# Fitting an antibody around a dioxygenase tyrosine

A tyrosine sits at the heart of this site on a putative ring-cleaving dioxygenase, with an acidic loop, an arginine and a hydrophobic patch for neighbours. The binder is an antibody Fv.

Target: MGKVLVPHFGVHLSAPEFAALKQRLNDQNISYVDEPYIRFKGSDFEQETFFIADPAGNILEIKTMKHPEKLFD

Starting design: VH: QVQLKQSGPGLVQPSQSLSITCTVSGFPVALYRIHWVRQSPGKGLEWLGLILPFGDTDYSPAFISRLSISEDNSKSQVFFKMNSLQADDTAIYFCARNMQGKIREGAVYWGQGTSVTVSS VL: DIVMTQSQKFMSTTVGDRVSITCKASQNVNKYVAWYQQKPGQSPKLLIYSASTRNTGVPDRFTGSGSGTDFTLTISNMQSEDLADYFCQQLYDYPSYTFGGGTKLEIK

Predicted starting complex, target first:
Amino acid sequence: MGKVLVPHFGVHLSAPEFAALKQRLNDQNISYVDEPYIRFKGSDFEQETFFIADPAGNILEIKTMKHPEKLFD
Amino acid sequence: QVQLKQSGPGLVQPSQSLSITCTVSGFPVALYRIHWVRQSPGKGLEWLGLILPFGDTDYSPAFISRLSISEDNSKSQVFFKMNSLQADDTAIYFCARNMQGKIREGAVYWGQGTSVTVSS
Amino acid sequence: DIVMTQSQKFMSTTVGDRVSITCKASQNVNKYVAWYQQKPGQSPKLLIYSASTRNTGVPDRFTGSGSGTDFTLTISNMQSEDLADYFCQQLYDYPSYTFGGGTKLEIK
Repeated sequence: MGKVLVPHFGVHLSAPEFAALKQRLNDQNISYVDEPYIRFKGSDFEQETFFIADPAGNILEIKTMKHPEKLFD
Repeated sequence: QVQLKQSGPGLVQPSQSLSITCTVSGFPVALYRIHWVRQSPGKGLEWLGLILPFGDTDYSPAFISRLSISEDNSKSQVFFKMNSLQADDTAIYFCARNMQGKIREGAVYWGQGTSVTVSS
Repeated sequence: DIVMTQSQKFMSTTVGDRVSITCKASQNVNKYVAWYQQKPGQSPKLLIYSASTRNTGVPDRFTGSGSGTDFTLTISNMQSEDLADYFCQQLYDYPSYTFGGGTKLEIK
């Protein structure tokens, strides 16, 4: 029997929405699949990302860009 | 039981490429960070790069121009490829995994290592 | 990259001694330092993470301390099986998680 594919869904949030979600997850003691970490620190593409599982087993990749306006340059 | 098994030792001629397969068991590889680290007499332990959940990669700046890490979740495998090897790339190469979800706690599970010799 | 310096490459000791191995970071790494033990022919073994938290199964005689730039691994009541190489690693500066150069414990 081969491995079961794990559903994966990516979501970009504004910085306030991201902070609020992080706070709610921490308040509810929800375990991260991958803890928040910063990529590309100091660059125009600096972002914070974490992974969580929803109750149905879907994996959500949640991120926020420090400079979202740069996505289109 | 979490296990990481690496493909066997390599003899590589200068300027050739190195490929190592890390086959994992006991966890879905797509949900975990897998790190690559090497060890040589002259330089000790060096962190090379990692593959993130669902396949993004980040590399040490010293290796970014010649290193490629990928995975196949259906085979429970992580693939390490490094180009343009020279004599000072002679080392033991390891794959390693953190505890689930923990990104700053070091690697708990290690492959057995793959000895690579680059003939001069 | 953040440089992790283990200034002593070799340290001589005897069974029963207290040994302190130091690791200095070139910039602040908070508490995000791990310590590994490695014996010949083996993969590294995680001893300490987050500067001072012992990994499962690590004896009480291994103690980690420090924060910021100065970190210490202390082995109290040194045992013969503790003769090994010891490495620190910073896990602060993603993605480049650099290691110290290592310290080998030898019998005096």

Every structure and binding outcome here is computed, not measured. Antibody residues are marked heavy or light, and numbering is sequential along each chain.

Initially, heavy R33, L52 and I103 and light Y94 surround that tyrosine, target Y37. Heavy CDR3 follows the acidic loop, while heavy CDR2 spans the arginine and the hydrophobic patch. Each round applies script-chosen replacements to the running best.

## The hydrophobic patch

Round 1. Does predicted binding rise after heavy F54→L and D58→N?

Result: No, it falls. Heavy F54 had rested against target H8, F51 and I59, and heavy D58 had formed a salt bridge with target R39. The variant has no reliable pose; losing the ring, the charge or both could be responsible.

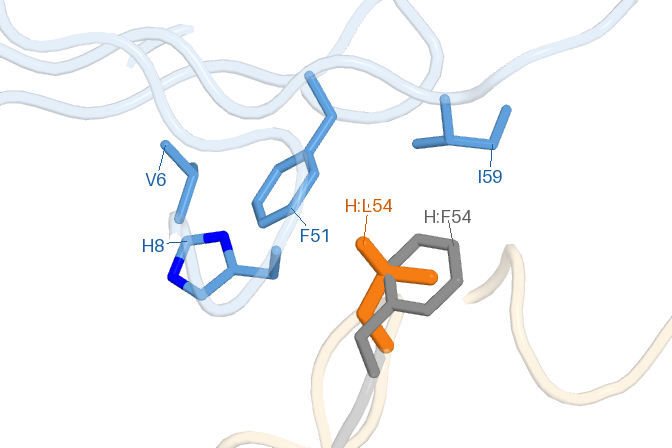
Heavy F54→L, with the old side chain gray, the new one orange, and target V6, H8, F51 and I59 blue. In every panel, a dashed line is a polar contact in that particular model; the text counts only contacts that most of the models share.

Round 2. Would heavy F27→L with F54→Y loosen the modelled grip?

Result: Yes, the predicted grip loosens. Heavy F27 had only grazed target K3, while tyrosine at heavy 54 adds a hydroxyl beside a largely nonpolar patch. That may be unwelcome, but the pose is uncertain and neither replacement is isolated.

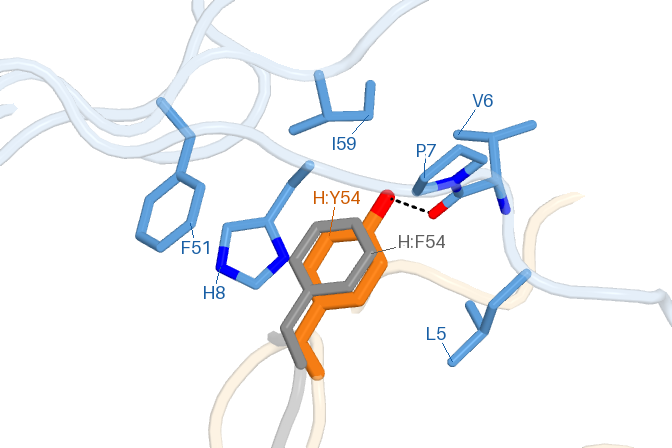
Heavy F54→Y beside target H8, F51 and I59.

## The acidic loop and the tyrosine

Round 3. Is heavy R33→T predicted to give a stronger binder, a weaker one or no change?

Result: A far weaker predicted binder. The arginine had paired with target D34 and leaned on target Y37. Short, neutral threonine probably can do neither, and no dependable pose emerges.

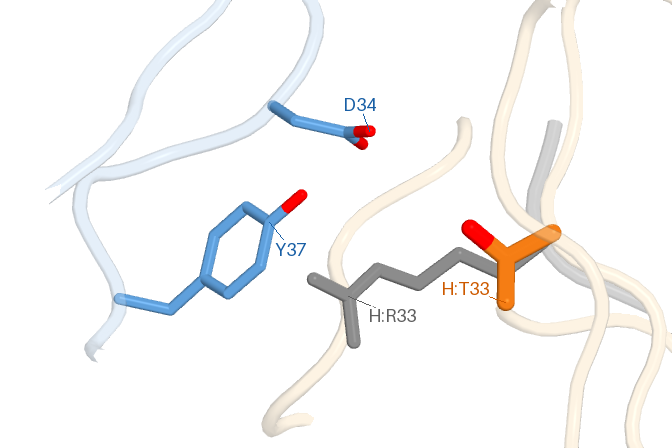
Heavy R33→T with target D34 and Y37.

Round 4. What is the computed binding outcome of heavy I103→H?

Result: A predicted improvement, making this the running best. Isoleucine had touched target E35 and Y37, hydrogen bonding to E35 through its own backbone. Histidine stays against target E35 and bonds to that residue's backbone, suggesting that a compact polar ring suits this loop.

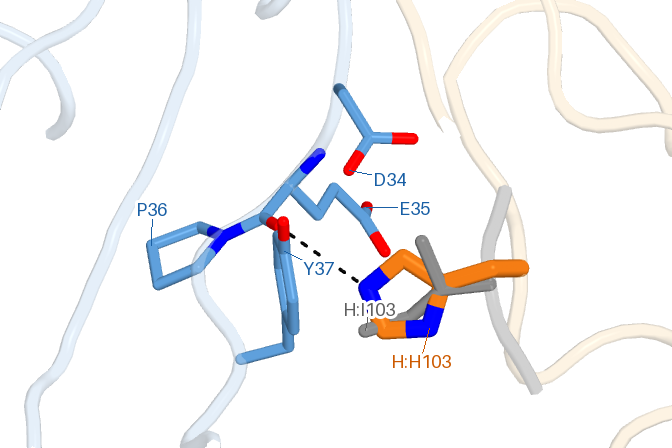
Heavy I103→H beside target D34, E35, P36 and Y37.

Round 5. Would you keep heavy R33→K or drop it?

Result: Drop it; predicted binding suffers badly. Lysine keeps the charge, yet the variant cannot be placed with confidence. Arginine's flat, branched tip may be what lets it engage target D34 and Y37 together.

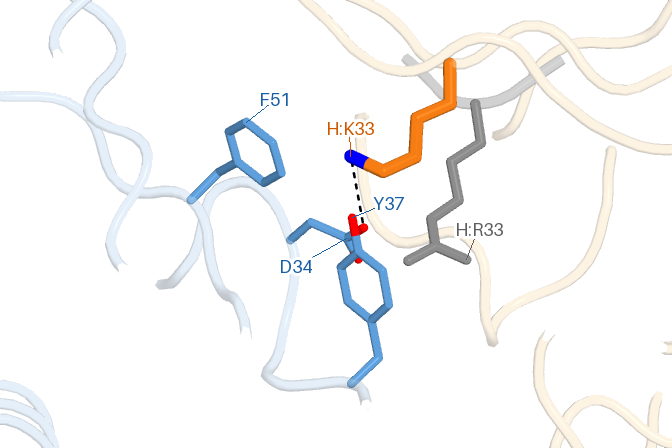
Heavy R33→K with target D34, Y37 and F51.

Round 6. Does modelled binding rise after heavy H103→R?

Result: No, it is predicted to fall. Arginine lies across target E35, P36 and Y37, and the hydrogen bond moves from the backbone of E35 to that of P36. The cost may lie nearby: light Y94 leaves target Y37, and heavy E105 comes close to the similarly negative target E35.

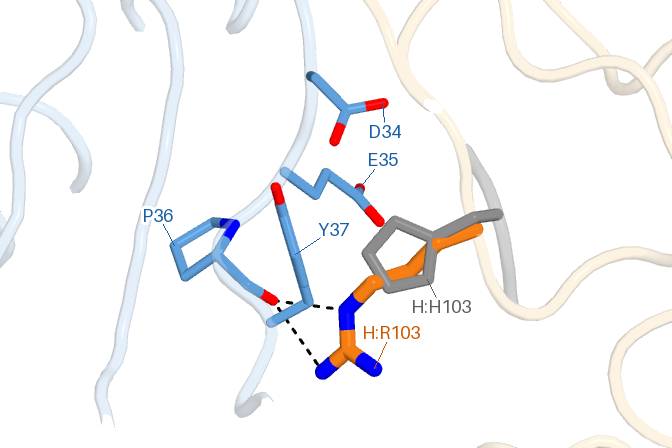
Heavy H103→R alongside target E35, P36 and Y37.

Round 7. Would the heavy R33→F variant lose grip on the target?

Result: Yes, its predicted grip loosens greatly. Phenylalanine touches target D34 and F51 but cannot form the salt bridge. Heavy H103 gains contacts with target D34 and Y37, while heavy L52, P53 and T57 lose theirs with target Y37, D34 and R39, respectively. The gains apparently fail to cover the losses.

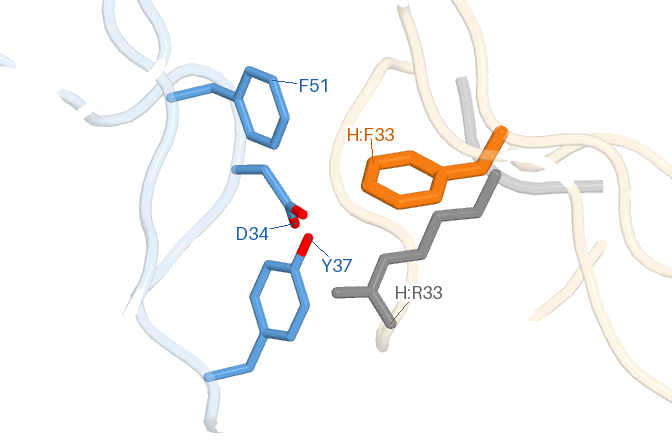
Heavy R33→F among target D34, Y37 and F51.

## Across the antibody loops

Round 8. Where do heavy R33→I, F54→Y and K102→T together belong: stronger, weaker or unchanged?

Result: Much weaker in the prediction, with no trustworthy pose. The replacements remove the charged partners of target D34 and E35 and alter the ring at the hydrophobic patch. Losing heavy R33 might suffice, so this says little about heavy K102 alone.

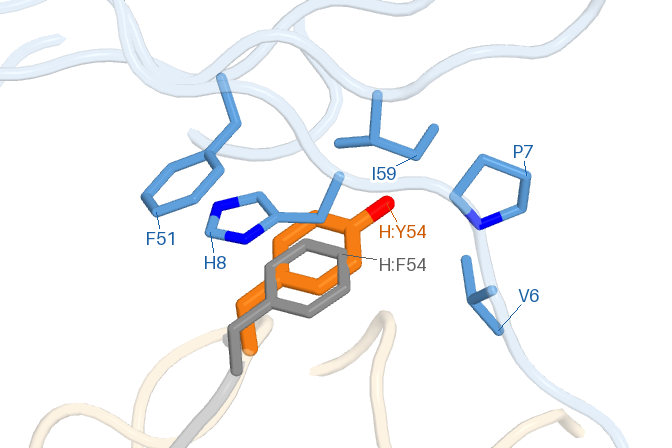
Heavy F54→Y near target H8, F51 and I59, with the variant laid onto the earlier design's pose.

Round 9. What does heavy G101→A do to binding?

Result: A large predicted reduction. Glycine had made a backbone-to-backbone hydrogen bond with target E35. An added methyl group may crowd that approach or disfavor the loop's shape, though there is no reliable pose to check.

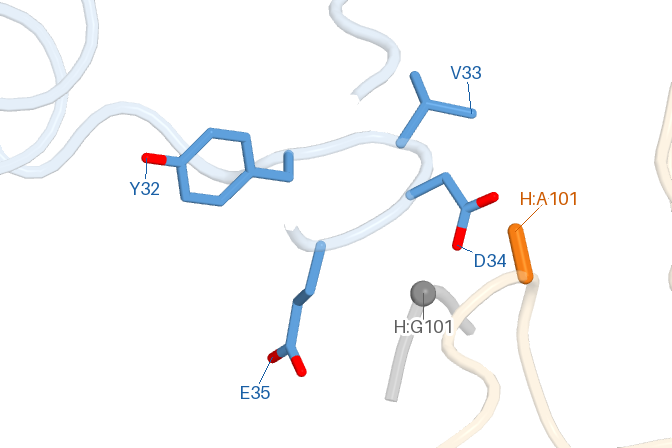
Heavy G101→A beside target Y32, V33, D34 and E35.

Round 10. Would you keep or drop heavy F54→V with G101→P?

Result: Drop it; computed binding suffers severely, and the placement is uncertain. Valine offers the hydrophobic patch less surface, while proline restricts the backbone beside target E35 and removes its amide hydrogen. Either could contribute.

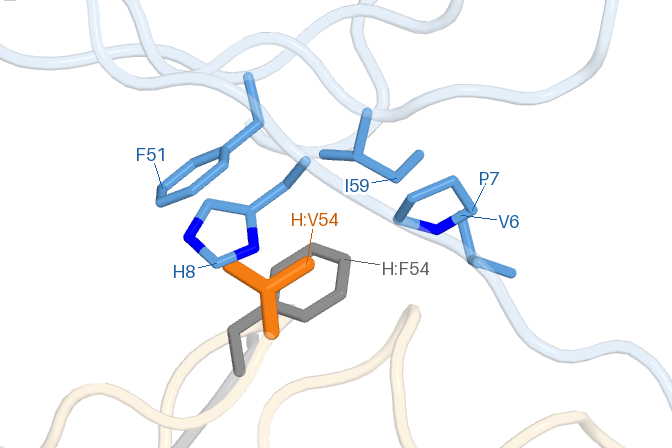
Heavy F54→V with target H8, F51 and I59.

Round 11. Does binding rise after heavy P53→E, heavy D56→S and light Y94→N?

Result: No, predicted binding falls sharply. Heavy P53 had touched target D34 and F51, so glutamate there may meet repulsion. The other replacements remove a charge paired with target R39 and a ring against target Y37. With no settled pose, the cause stays open.

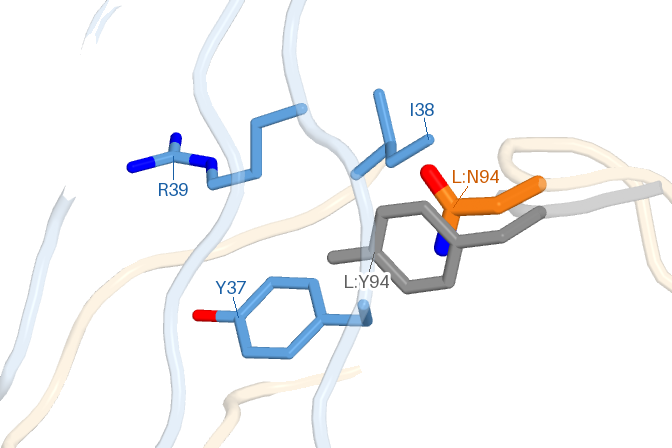
Light Y94→N near target Y37, I38 and R39, with the variant laid onto the earlier design's pose.

Round 12. Would heavy R33→Q cost the antibody any grip?

Result: Yes, the modelled grip is far looser, and no convincing pose appears. Glutamine can hydrogen bond but has no charge to pair with target D34. Taken with the threonine, lysine and phenylalanine variants, this suggests that both arginine's charge and its shape matter.

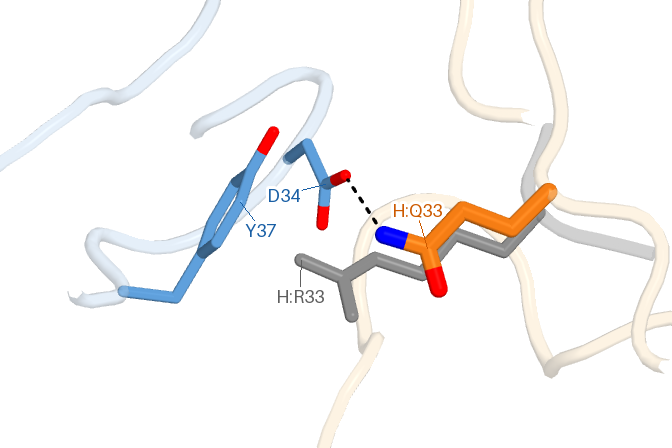
Heavy R33→Q beside target D34 and Y37.

## Heavy CDR2 and its neighbours

Round 13. Do heavy P28→D, A30→T and P53→I make a stronger binder, a weaker one or neither?

Result: A stronger predicted binder, which becomes the running best. Heavy I53 keeps proline's contacts with target D34 and F51, heavy D28 newly brushes target V6, and heavy 30 still makes no lasting contact. Heavy D56 is no longer close to target E61, although another like-charge pair appears, heavy E105 and target E35. Isoleucine may fit more snugly, but the credit belongs to the set.

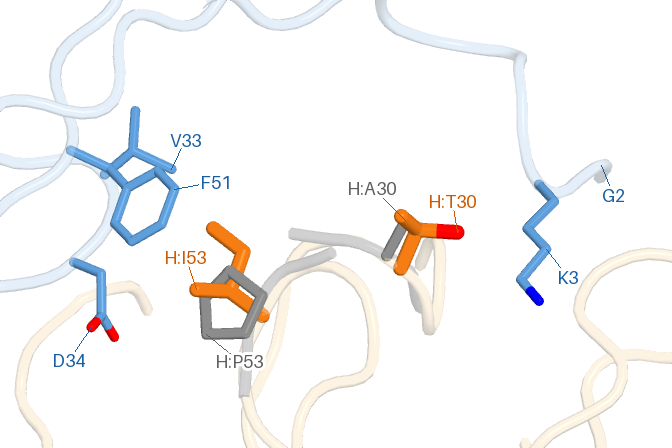
Heavy P53→I and A30→T with target G2, K3, V33, D34 and F51.

Round 14. What is the binding outcome of heavy F54→Q?

Result: A predicted reduction. Of the ring's partners, target H8, F51 and I59, glutamine retains only F51. The pose shifts, adding contacts from heavy L31, D56 and G101 to target I59, R39 and V33, respectively. These apparently cannot make up for a broad nonpolar ring.

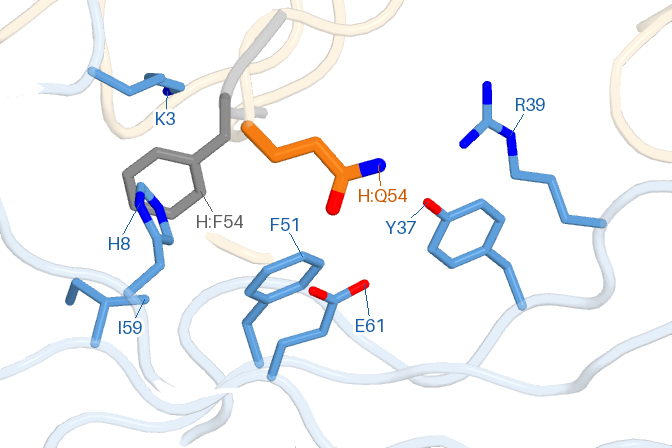
Heavy F54→Q with target residues including H8, R39, F51 and I59.

Round 15. Would you keep a variant carrying heavy L31→D, D56→I and D58→Y?

Result: Drop it; expected binding suffers greatly. In a different pose, heavy I56 meets target V33 and I59, heavy Y58 hydrogen bonds to target D34, and heavy 31 loses touch with target V6. The salt bridges to target R39 are gone, and they may have helped orient the antibody.

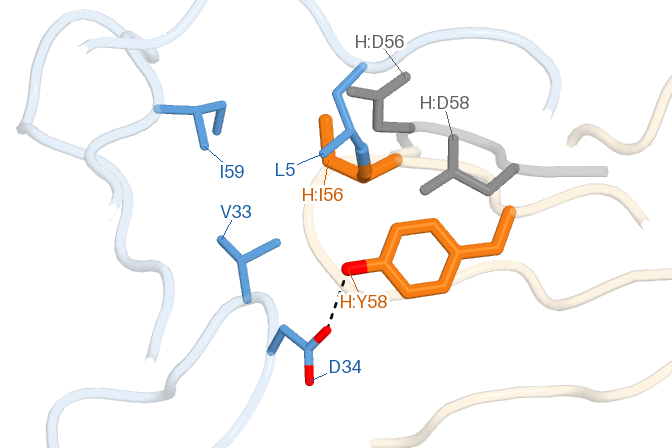
Heavy D56→I and D58→Y near target V33, D34 and I59, with the old binder laid onto the new pose.

Round 16. Does binding rise with heavy L52→K, I53→P and H103→I?

Result: No, it falls steeply in the prediction, leaving no credible pose. Heavy 53 and 103 revert to their starting residues. Heavy L52 had nestled against target Y37 and R39, so lysine may be repelled by that arginine, though its share of the loss is unknown.

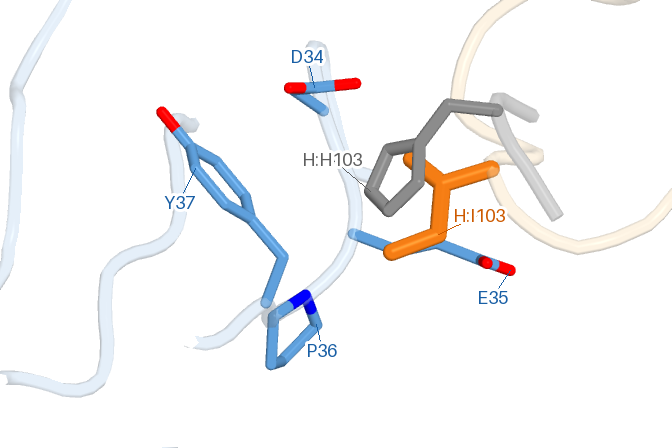
Heavy H103→I beside target D34, E35, P36 and Y37.

Round 17. Would heavy T57→Q with M99→R loosen the grip?

Result: No, the predicted grip tightens, and this becomes the running best. Heavy 57 keeps its backbone hydrogen bond to target R39, and heavy 99 has no persistent target contact before or after. Heavy D56 now also rests against target R39, and heavy E105 is no longer near target E35. Reduced repulsion may help, but the replaced residues' own contacts do not explain the gain.

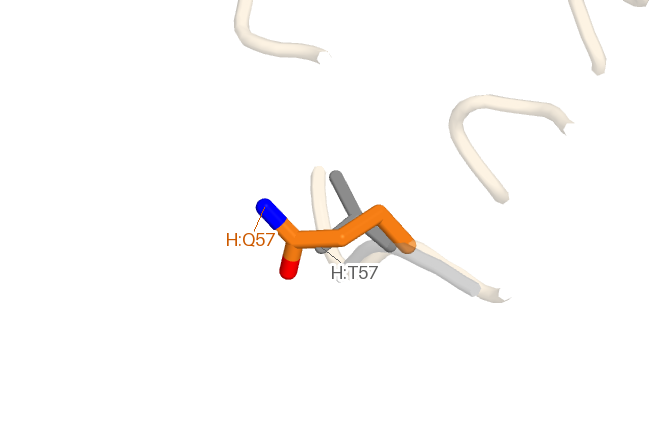
Heavy T57→Q, with no target residue close enough to be drawn.

## What this target wants

The overall best is the round 17 design, carrying heavy P28→D, A30→T, P53→I, T57→Q, M99→R and I103→H. Its predicted binding is far better than the starting design's, with moderate confidence in the modelled interface.

Final design: VH: QVQLKQSGPGLVQPSQSLSITCTVSGFDVTLYRIHWVRQSPGKGLEWLGLILIFGDQDYSPAFISRLSISEDNSKSQVFFKMNSLQADDTAIYFCARNRQGKHREGAVYWGQGTSVTVSS VL: DIVMTQSQKFMSTTVGDRVSITCKASQNVNKYVAWYQQKPGQSPKLLIYSASTRNTGVPDRFTGSGSGTDFTLTISNMQSEDLADYFCQQLYDYPSYTFGGGTKLEIK

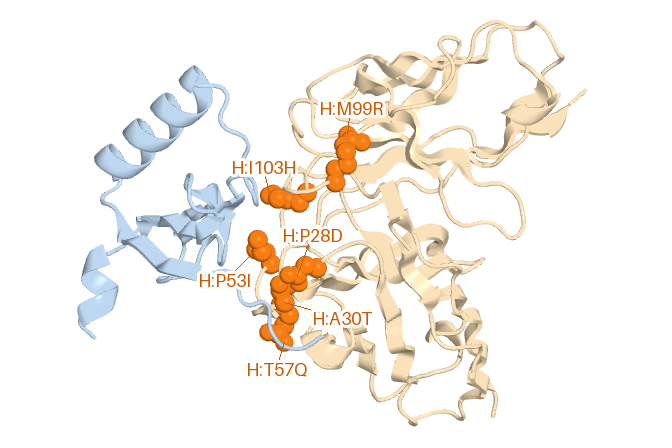
The final complex, with the target pale blue, the binder pale orange and side chains that differ from the start as orange spheres.

At the acidic loop, the predictions favor arginine at heavy 33, spanning target D34 and Y37, and glycine at heavy 101, bonding to the backbone of target V33 and E35. At heavy 103 they prefer histidine to isoleucine or arginine. Against target H8, F51 and I59, they favor phenylalanine at heavy 54, though only glutamine is tried there alone.

Other preferences rest on contacts and grouped replacements, so they are less certain: acidic side chains at heavy 56 and 58 for target R39, a positive one at heavy 102 for target E35, nonpolar ones at heavy 52 and 53, and an aromatic ring at light 94 against target Y37. Heavy 57 contributes through its backbone.

The predictions argue against replacing heavy R33, even with lysine, enlarging heavy G101, or stripping target R39 of its acidic partners. They favor keeping that core while exploring around it, and they do not reliably reward a side chain just for touching more of the target.